# Redesigning an antibody Fv against a Veillonella DUF2922 protein

Our target was a DUF2922 domain-containing protein from an unclassified Veillonella.

Target sequence, possibly one domain of the protein: MAASTVVKKELHLVFTDTSKEEVNIVVAFPKEGVTKTEIDTVGQLMVEKDVLRGRKDQRLTNFQHGALVTTESTVVE

Starting Fv, with heavy (H:) and light (L:) chains each numbered sequentially: VH: EVQLVESGGGLVQPGGSLRLSCAASGFTLSIFHIHWVRQAPGKGLEWVGWISTYFGDTDYADSVKGRFTISADTSKNTAYLQMNSLRAEDTAVYYCARRYPGFAYWGQGTLVTVSS VL: DIQMTQSPSSLSASVGDRVTITCRASQDIDFELAWYQQKPGKAPKLLIYSYKNLYSGVPSRFSGSGSGTDFTLTISSLQPEDFATYYCQQSLESPRTFGQGTKVEIK

In silico complex, binder last:
């Protein structure tokens, strides 16, 4: 039986909240070819528009960066 | 389109229990916080509490703390308000709301009447 | 807890009038204030967030101003659809708190 491989792709958006603590929010996979500028624009808008909140419903104050995370899992036969 | 629909309101006696549902569509509860807000007849708005399924956080107004519990089932995209030890002053229309920004999205509300 | 006090509790006005509603926080809430409009039997509608920003689809006759503890909602020229109750709300910290409401009635 052939081995199977599962590939998961996630976008991690990293913020700070009003307590200066780091907040990592994992969101849906972006389209191929997404740029740093596009990711940064989305992250900055989420802060500006107060779209998401952190722990204890605290406001996100700064967007730090986005990271594209790929995970591969292969079934061993 | 974003929608919130409350259900489960009704008539209940003092000391009784009731569970409200807030069915969400057009977004996932996994990353958005859901708030419960109530309004007694002829009165103003009172915040009840909130849940974040992503962070595992909840908080409650002092008037309901220890009696009300907010939970969510992300597989059904639904938040719940479990109300125990109900009192006459809990009589209100109960709304669920979501931020984007402020409370931009509200359900239609469901009436809870606590009366003998 | 942060208490929010609205003034006046009610007012009577005519179409075309300039209407001003104030909201005072018991402590500094920076810019974390929202305004809502509510008509009988309906859920509240967001008008203004972050004290001055008009929510999408809200008419430009609505504006917000203020800072810190003192905030104002202004309707520059009252329209028939603006007769409603208005609430301010702080979003700085838990518990979230609303003002007691201001009812705007037809004169």
């Amino acid at each position: 039986m052939a081995a199977s491989t599962v590939v998961k792709k996630e976008l991690h958006l990293v913020f700070t909240d009003t307590s200066k603590e780091e907040v990592n929010i994992v969101v849906a996979f972006p389209k191929e070819g997404v740029t740093k500028t596009e990711i940064d624009t989305v992250g900055q808008l989420m802060v500006e528009k107060d779209v998401l909140r952190g722990r204890k419903d605290q406001r996100l104050t700064n967007f730090q960066h986005g990271a594209l995370v790929t995970t591969e899992s292969t079934v061993v036969e | 389109e974003v929608q919130l629909v409350e259900s489960g309101g009704g008539l209940v006696q003092p000391g009784g229990s009731l569970r409200l549902s807030c069915a969400a569509s057009g977004f996932t509860l996994s990353i958005f916080h859901i708030h419960w807000v109530r309004q007694a007849p002829g009165k103003g708005l009172e915040w009840v509490g909130w849940i974040s399924t992503y962070f595992g956080d909840t908080d409650y107004a002092d008037s309901v703390k220890g009696r009300f519990t907010i939970s969510a089932d992300t597989s059904k995209n639904t938040a719940y308000l479990q109300m125990n030890s109900l009192r006459a002053e809990d009589t209100a229309v109960y709304y669920c709301a979501r931020r984007y920004p402020g409370f931009a999205y509200w359900g239609q509300g469901t009436l809870v009447t606590v009366s003998s | 807890d942060i208490q929010m006090t609205q003034s006046p509790s009610s007012l009577s006005a005519s179409v075309g009038d300039r209407v001003t509603i104030t909201c005072r926080a018991s402590q500094d809430i920076d810019f974390e204030l929202a305004w809502y409009q509510q008509k009988p039997g309906k859920a509240p509608k967001l008008l203004i967030y972050s004290y001055k920003n008009l929510y999408s689809g809200v008419p430009s006759r609505f504006s917000g101003s203020g800072s810190g503890t003192d905030f104002t909602l202004t309707i520059s020229s009252l329209q028939p659809e603006d007769f409603a109750t208005y609430y301010c709300q702080q979003s700085l910290e838990s518990p979230r708190t609303f003002g007691q409401g201001t009812k705007v009635e037809i004169k």

All structures and outcomes here were predicted by a model, and none was tested experimentally.

## H:Y54T/H:D57L

With the first candidate, H:Y54T/H:D57L, predicted binding fell sharply. H:Y54 had rested against target I25 and hydrogen-bonded to the backbone of N24 and V26 (target residues carry no prefix). H:D57 had bonded to the K56 backbone. The candidate could not be placed reliably, so its contacts were unknown, and the starting design remained the current lead.

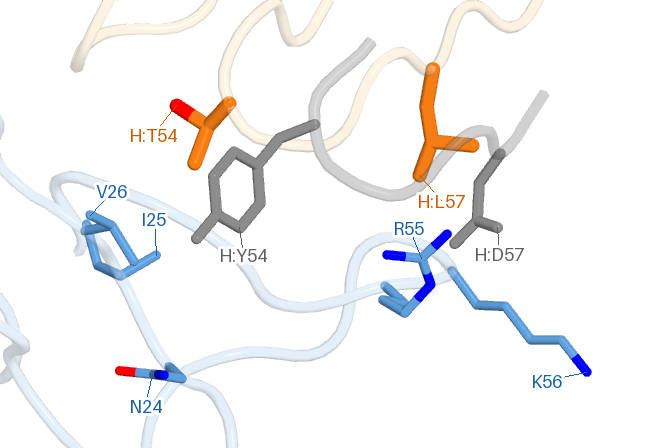
H:Y54T/H:D57L near target I25, V26 and K56, with old side chains gray, new ones orange and target residues blue. Only one of the repeated predictions is pictured each time, with dashes for its possible hydrogen bonds; the text counts only contacts that most of the models share.

## H:R99K/L:R96W

Next came H:R99K/L:R96W, a predicted loss. H:R99 had formed a salt bridge with target D50, and L:R96 another with target D57. Tryptophan could not supply that charge, but an uncertain pose left the cause unresolved.

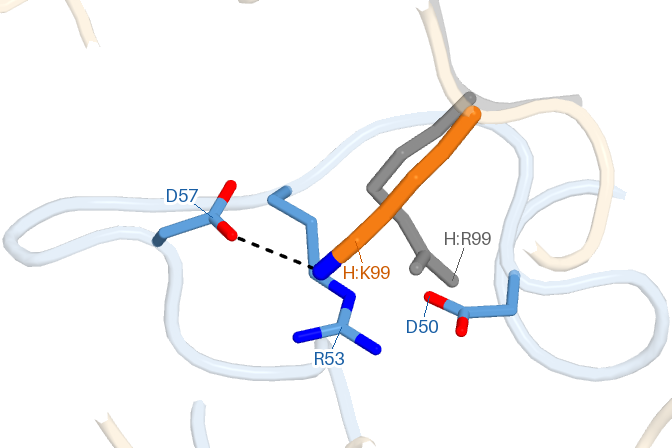
H:R99K beside target D50, R53 and D57.

## H:Y54V/H:D57I

The modelled interface deteriorated badly with H:Y54V/H:D57I. Again no dependable pose emerged. Both attempts at this pair had shortened H:54 and made H:57 hydrophobic, suggesting a need for polar groups that could reach the target backbone.

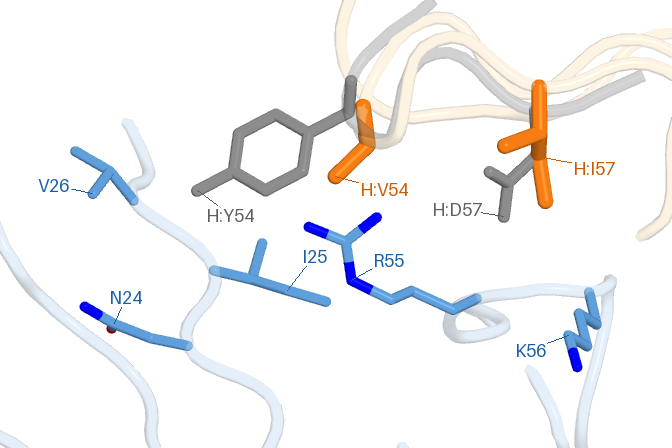
H:Y54V/H:D57I laid onto the earlier pose, near target I25, V26 and K56.

## H:H33Y/L:R96Y

H:H33Y/L:R96Y left predicted binding essentially unchanged and was not kept. H:Y33 exchanged histidine's hydrogen bonds with target R53 and D57 for bonds to the backbone of G54, K56 and D57. L:Y96 still hydrogen-bonded to target D57 but lost the salt bridge, so the effects may have cancelled.

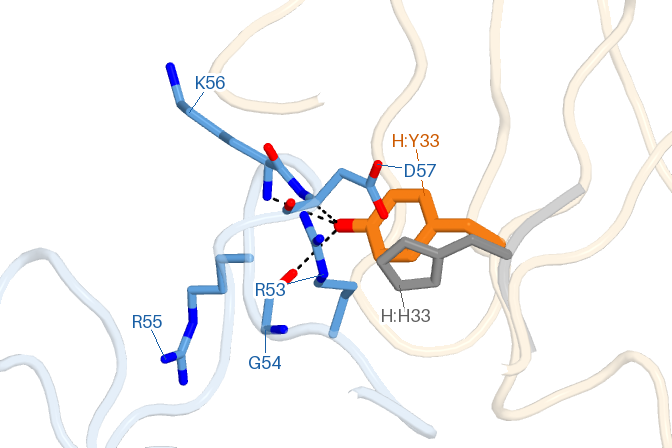
H:H33Y beside target R53 through D57.

## H:W50H/H:R99F/H:Y100L

H:W50H/H:R99F/H:Y100L was expected to hurt. H:W50 had covered target K56 and D57, whereas the smaller histidine only grazed D57. H:F99 met D50 without a complementary charge, while H:L100 preserved the V51 contact. New contacts elsewhere, including a salt bridge to R55, apparently did not compensate.

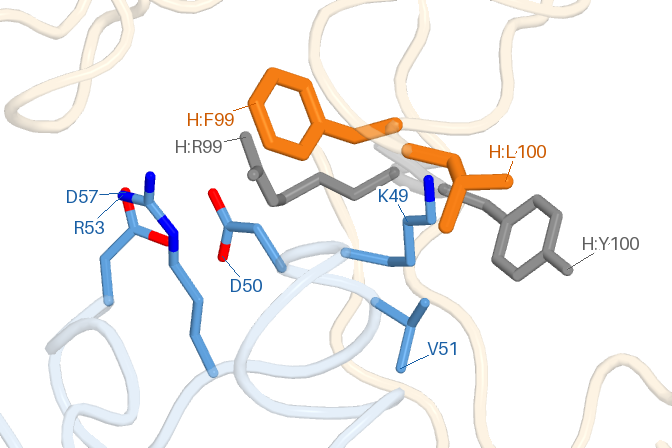
H:R99F/H:Y100L near target D50, V51 and R53.

## H:Y54Q/H:D57E

H:Y54Q/H:D57E improved predicted binding and became the current lead. H:Q54 retained the I25 contact and the V26 backbone bond. H:E57 kept the K56 backbone bond and also leaned against R55, while H:I31 picked up V27. Unlike the earlier replacements here, both were long and polar, which plausibly suited the exposed backbone.

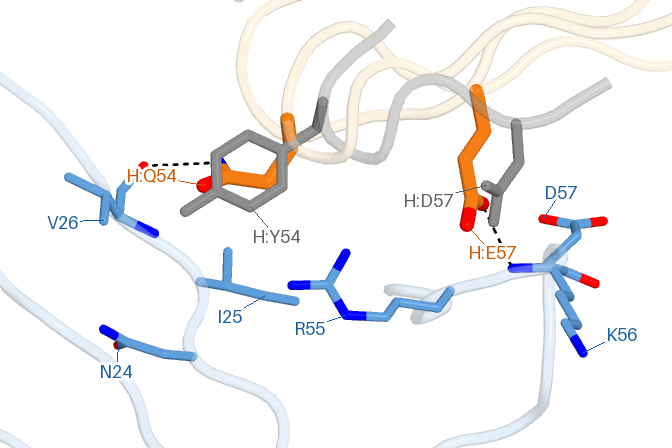
H:Y54Q/H:D57E near target I25, V26, R55 and K56.

## L:F31Y/L:Y49H/L:S91G

The prediction hardly moved with L:F31Y/L:Y49H/L:S91G, so the current lead stayed. L:Y31 added a hydrogen bond to R59, and L:H49 gave up a faint K49 contact. L:G91 still engaged R53, through a backbone bond that needed no side chain.

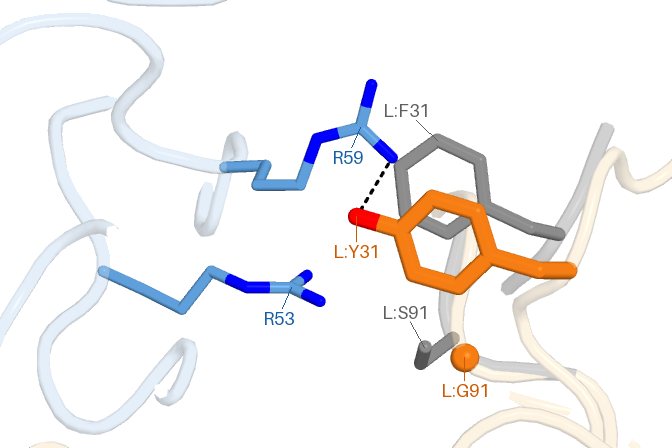
L:F31Y/L:S91G beside target R53 and R59.

## H:H33N/L:R96D

Predicted binding was reduced by H:H33N/L:R96D. Asparagine scarcely reached target R53 and D57, both of which histidine had hydrogen-bonded. L:D96 turned a salt bridge with target D57 into a probably repulsive meeting of acids, and H:R99 switched its bridge from D50 to D57.

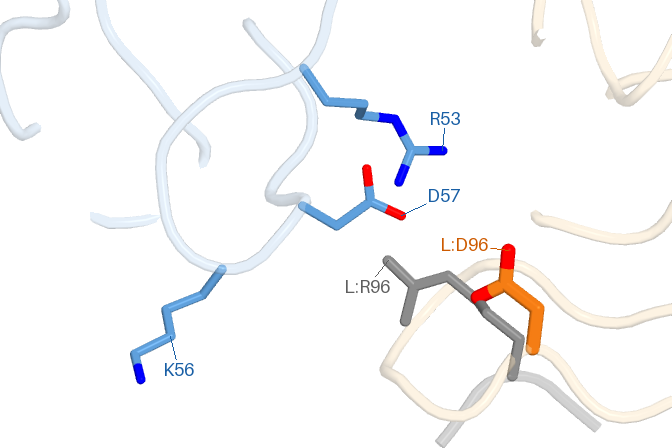
L:R96D near target R53, K56 and D57.

## H:F55V/L:F31L

H:F55V/L:F31L brought a predicted loss. The H:F55 ring had spanned V23, G54 and R55, but valine reached only R55. L:L31 lost hold of R59. Both smaller side chains seemed to leave useful surface uncovered.

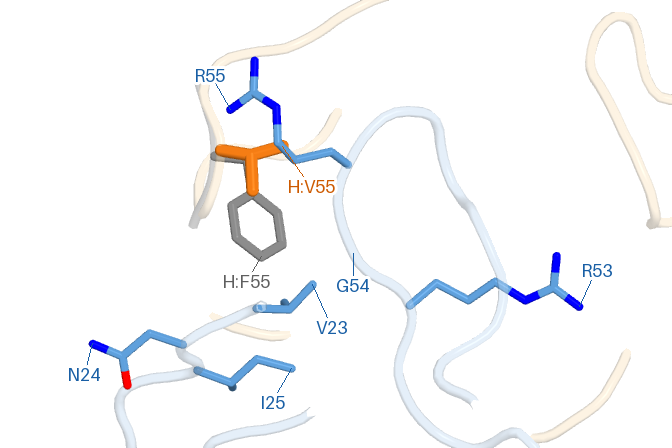
H:F55V near target V23, G54 and R55.

## H:H33Y/L:S91D

The modelled interface improved with H:H33Y/L:S91D, which became the current lead. H:Y33 again bonded to the backbone of target G54, K56 and D57, and this time L:R96 remained to supply its salt bridge. L:D91 kept its backbone bond to R53, and L:L92 added another. The contacts pointed toward the tyrosine, although neither replacement was tested alone.

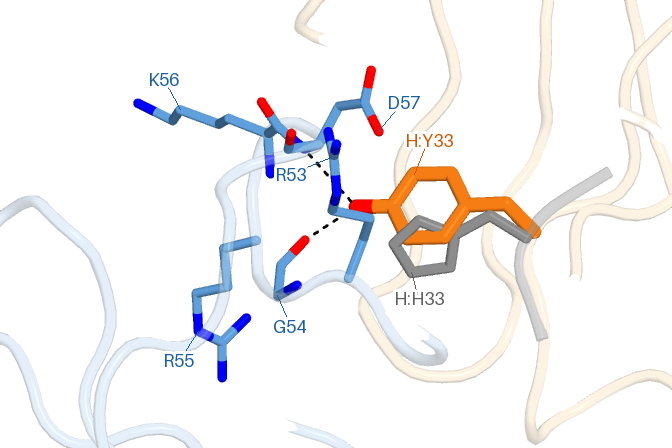
H:H33Y with target R53, G54, K56 and D57.

## H:F55H/L:D91E

With H:F55H/L:D91E, the modelled interface deteriorated. Histidine gained hydrogen bonds to R53 and R55 but abandoned the hydrophobic V23 and I25. The longer L:E91 brought negative charge near D50, and H:Y33 lost its K56 bond. Any of these could have contributed.

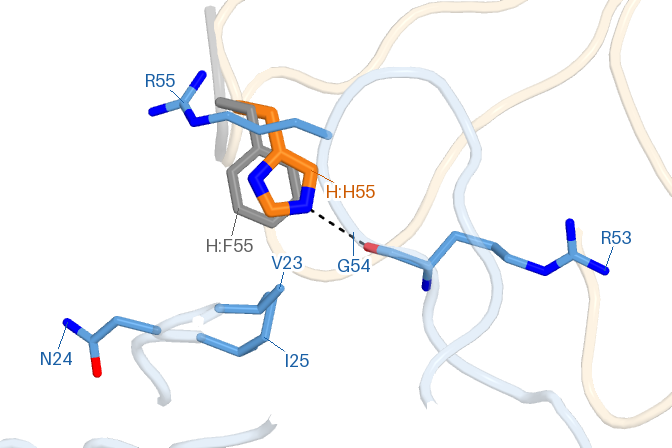
H:F55H near target V23, I25, R53 and R55.

## H:Y33F/H:W50H/H:R99W

A large predicted loss followed H:Y33F/H:W50H/H:R99W. Lacking the hydroxyl, H:F33 kept its ring contacts but made no bonds to the target backbone. H:H50 no longer reached K56, and H:W99 lay against D50, V51 and R53 without arginine's salt bridge. Packing seemed a poor substitute for those polar interactions.

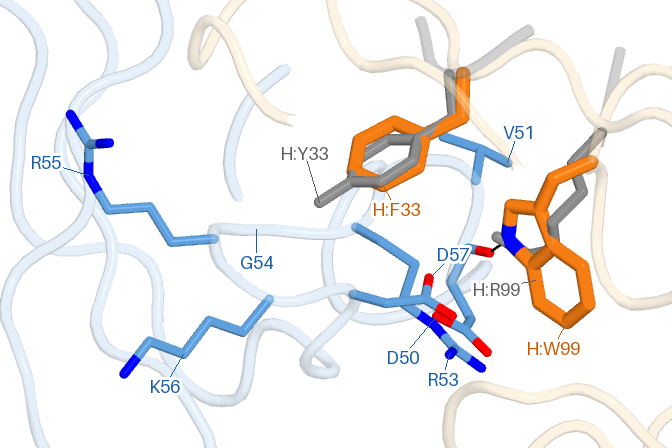
H:Y33F/H:R99W near target D50, V51 and R53 through D57.

## H:R99N/L:F31Q

H:R99N/L:F31Q reduced predicted binding. Short, neutral asparagine lost both the salt bridge and the backbone bond with D50. L:Q31 surrendered only a marginal R59 contact, making the missing arginine the likelier cause.

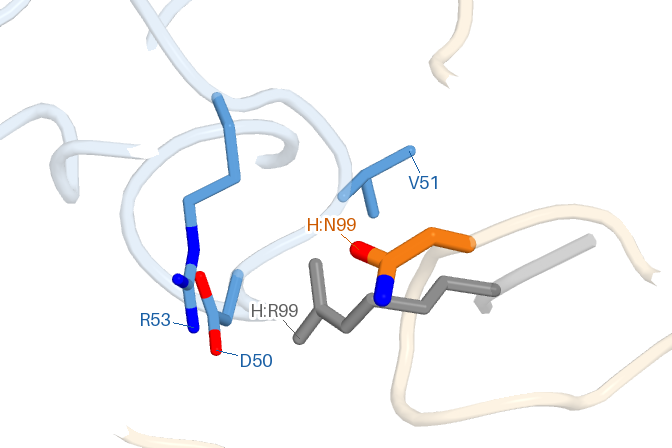
H:R99N beside target D50, V51 and R53.

## H:P101A/L:R96N

H:P101A/L:R96N was predicted to be roughly neutral and was set aside. Alanine, with the backbone NH that proline lacked, traded packing against K49 and V51 for main-chain bonds with K49 and D50. That may have offset the salt bridge to target D57 lost at L:96.

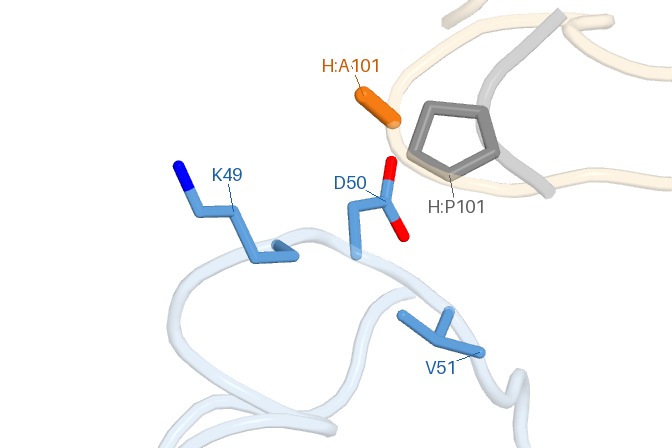
H:P101A beside target K49, D50 and V51.

## H:T28D/H:Y100G/H:P101G

H:T28D/H:Y100G/H:P101G delivered a predicted gain and became the current lead. H:G100 gave up most of tyrosine's V51 contact, but H:G101 formed a main-chain bond with K49, and L:Y49 settled against that same lysine. Perhaps the glycines let CDR-H3 fit more closely. H:28 made no lasting contact before or after, and the individual contributions remained unknown.

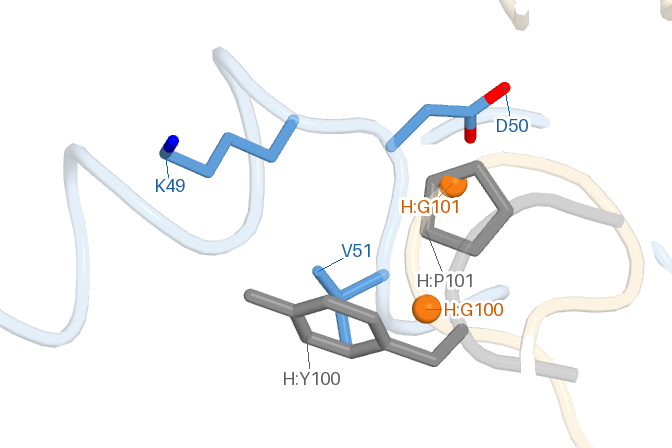
H:Y100G/H:P101G beside target K49, D50 and V51.

## L:D30S/L:D91G

Predicted binding held about level with L:D30S/L:D91G, leaving the current lead in place. L:30 had no stable contact in either form. L:G91 preserved the backbone bond to R53 and removed an acid near D50, suggesting that aspartate was dispensable here.

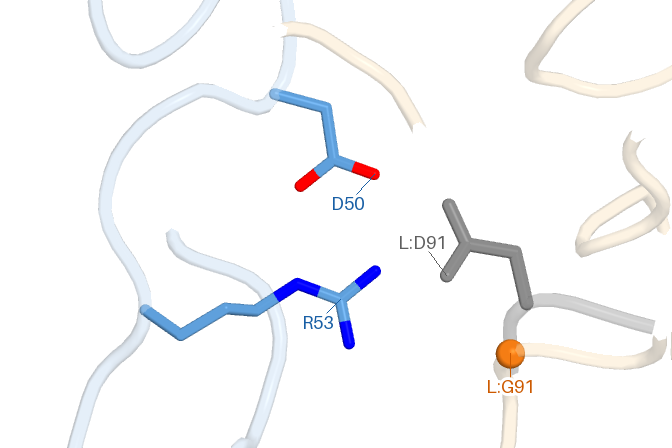
L:D91G near target D50 and R53.

## H:F55Y/L:E32K/L:D91S

H:F55Y/L:E32K/L:D91S was expected to hurt binding. L:E32 had formed salt bridges with R53 and R59; lysine lost both and put positive charge beside R59, a likely penalty. H:Y55 exchanged the I25 contact for a bond to the R53 backbone, while L:S91 kept its own R53 bond. The K49 contacts of H:G101 and L:Y49 also disappeared.

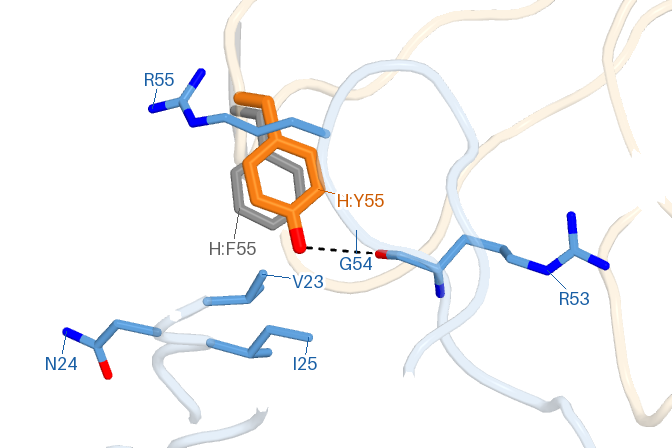
H:F55Y near target V23, I25, R53 and R55.

## What the predictions favored

The best design carried H:T28D/H:H33Y/H:Y54Q/H:D57E/H:Y100G/H:P101G/L:S91D. Its predicted binding was greatly improved over the start, and its interface was modelled with confidence.

Final sequence: VH: EVQLVESGGGLVQPGGSLRLSCAASGFDLSIFYIHWVRQAPGKGLEWVGWISTQFGETDYADSVKGRFTISADTSKNTAYLQMNSLRAEDTAVYYCARRGGGFAYWGQGTLVTVSS VL: DIQMTQSPSSLSASVGDRVTITCRASQDIDFELAWYQQKPGKAPKLLIYSYKNLYSGVPSRFSGSGSGTDFTLTISSLQPEDFATYYCQQDLESPRTFGQGTKVEIK

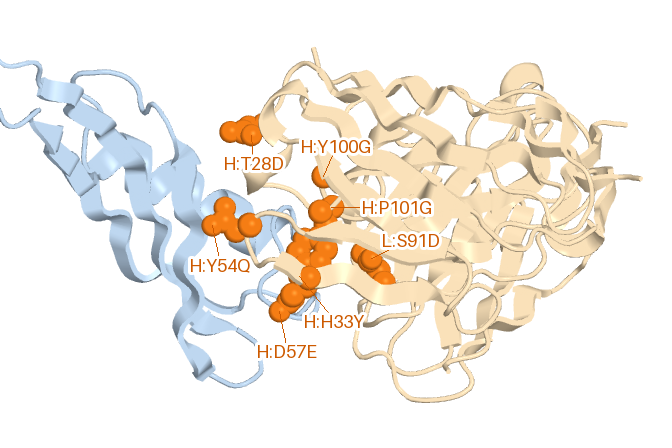
The final complex, with the target pale blue, the binder pale orange and changed side chains as orange spheres.

So what did this target want? The predictions favored hydrogen bonds to its exposed backbone: tyrosine at H:33 for the G54 to D57 loop, glutamine at H:54 for V26, and glutamate at H:57 for K56. Glycines at H:100 and H:101 accompanied a main-chain bond to K49. Around these bonds sat large aromatics, with H:W50 over target K56 and D57 and H:F55 over V23 and I25.

The predictions also favored matched charges, with H:R99 facing D50 and L:E32 facing R53 and R59. L:R96 paired with target D57, although tyrosine and asparagine were tolerated alongside other replacements. L:91 worked through its backbone and accepted several small residues.

The choices to avoid were those seen in predicted losses: replacing H:R99 or H:F55, shrinking H:W50, removing the H:Y33 hydroxyl, pairing a short H:54 with a hydrophobic H:57, and reversing the charge at L:32 or L:96. Because replacements always came in groups, each of these preferences remained an inference.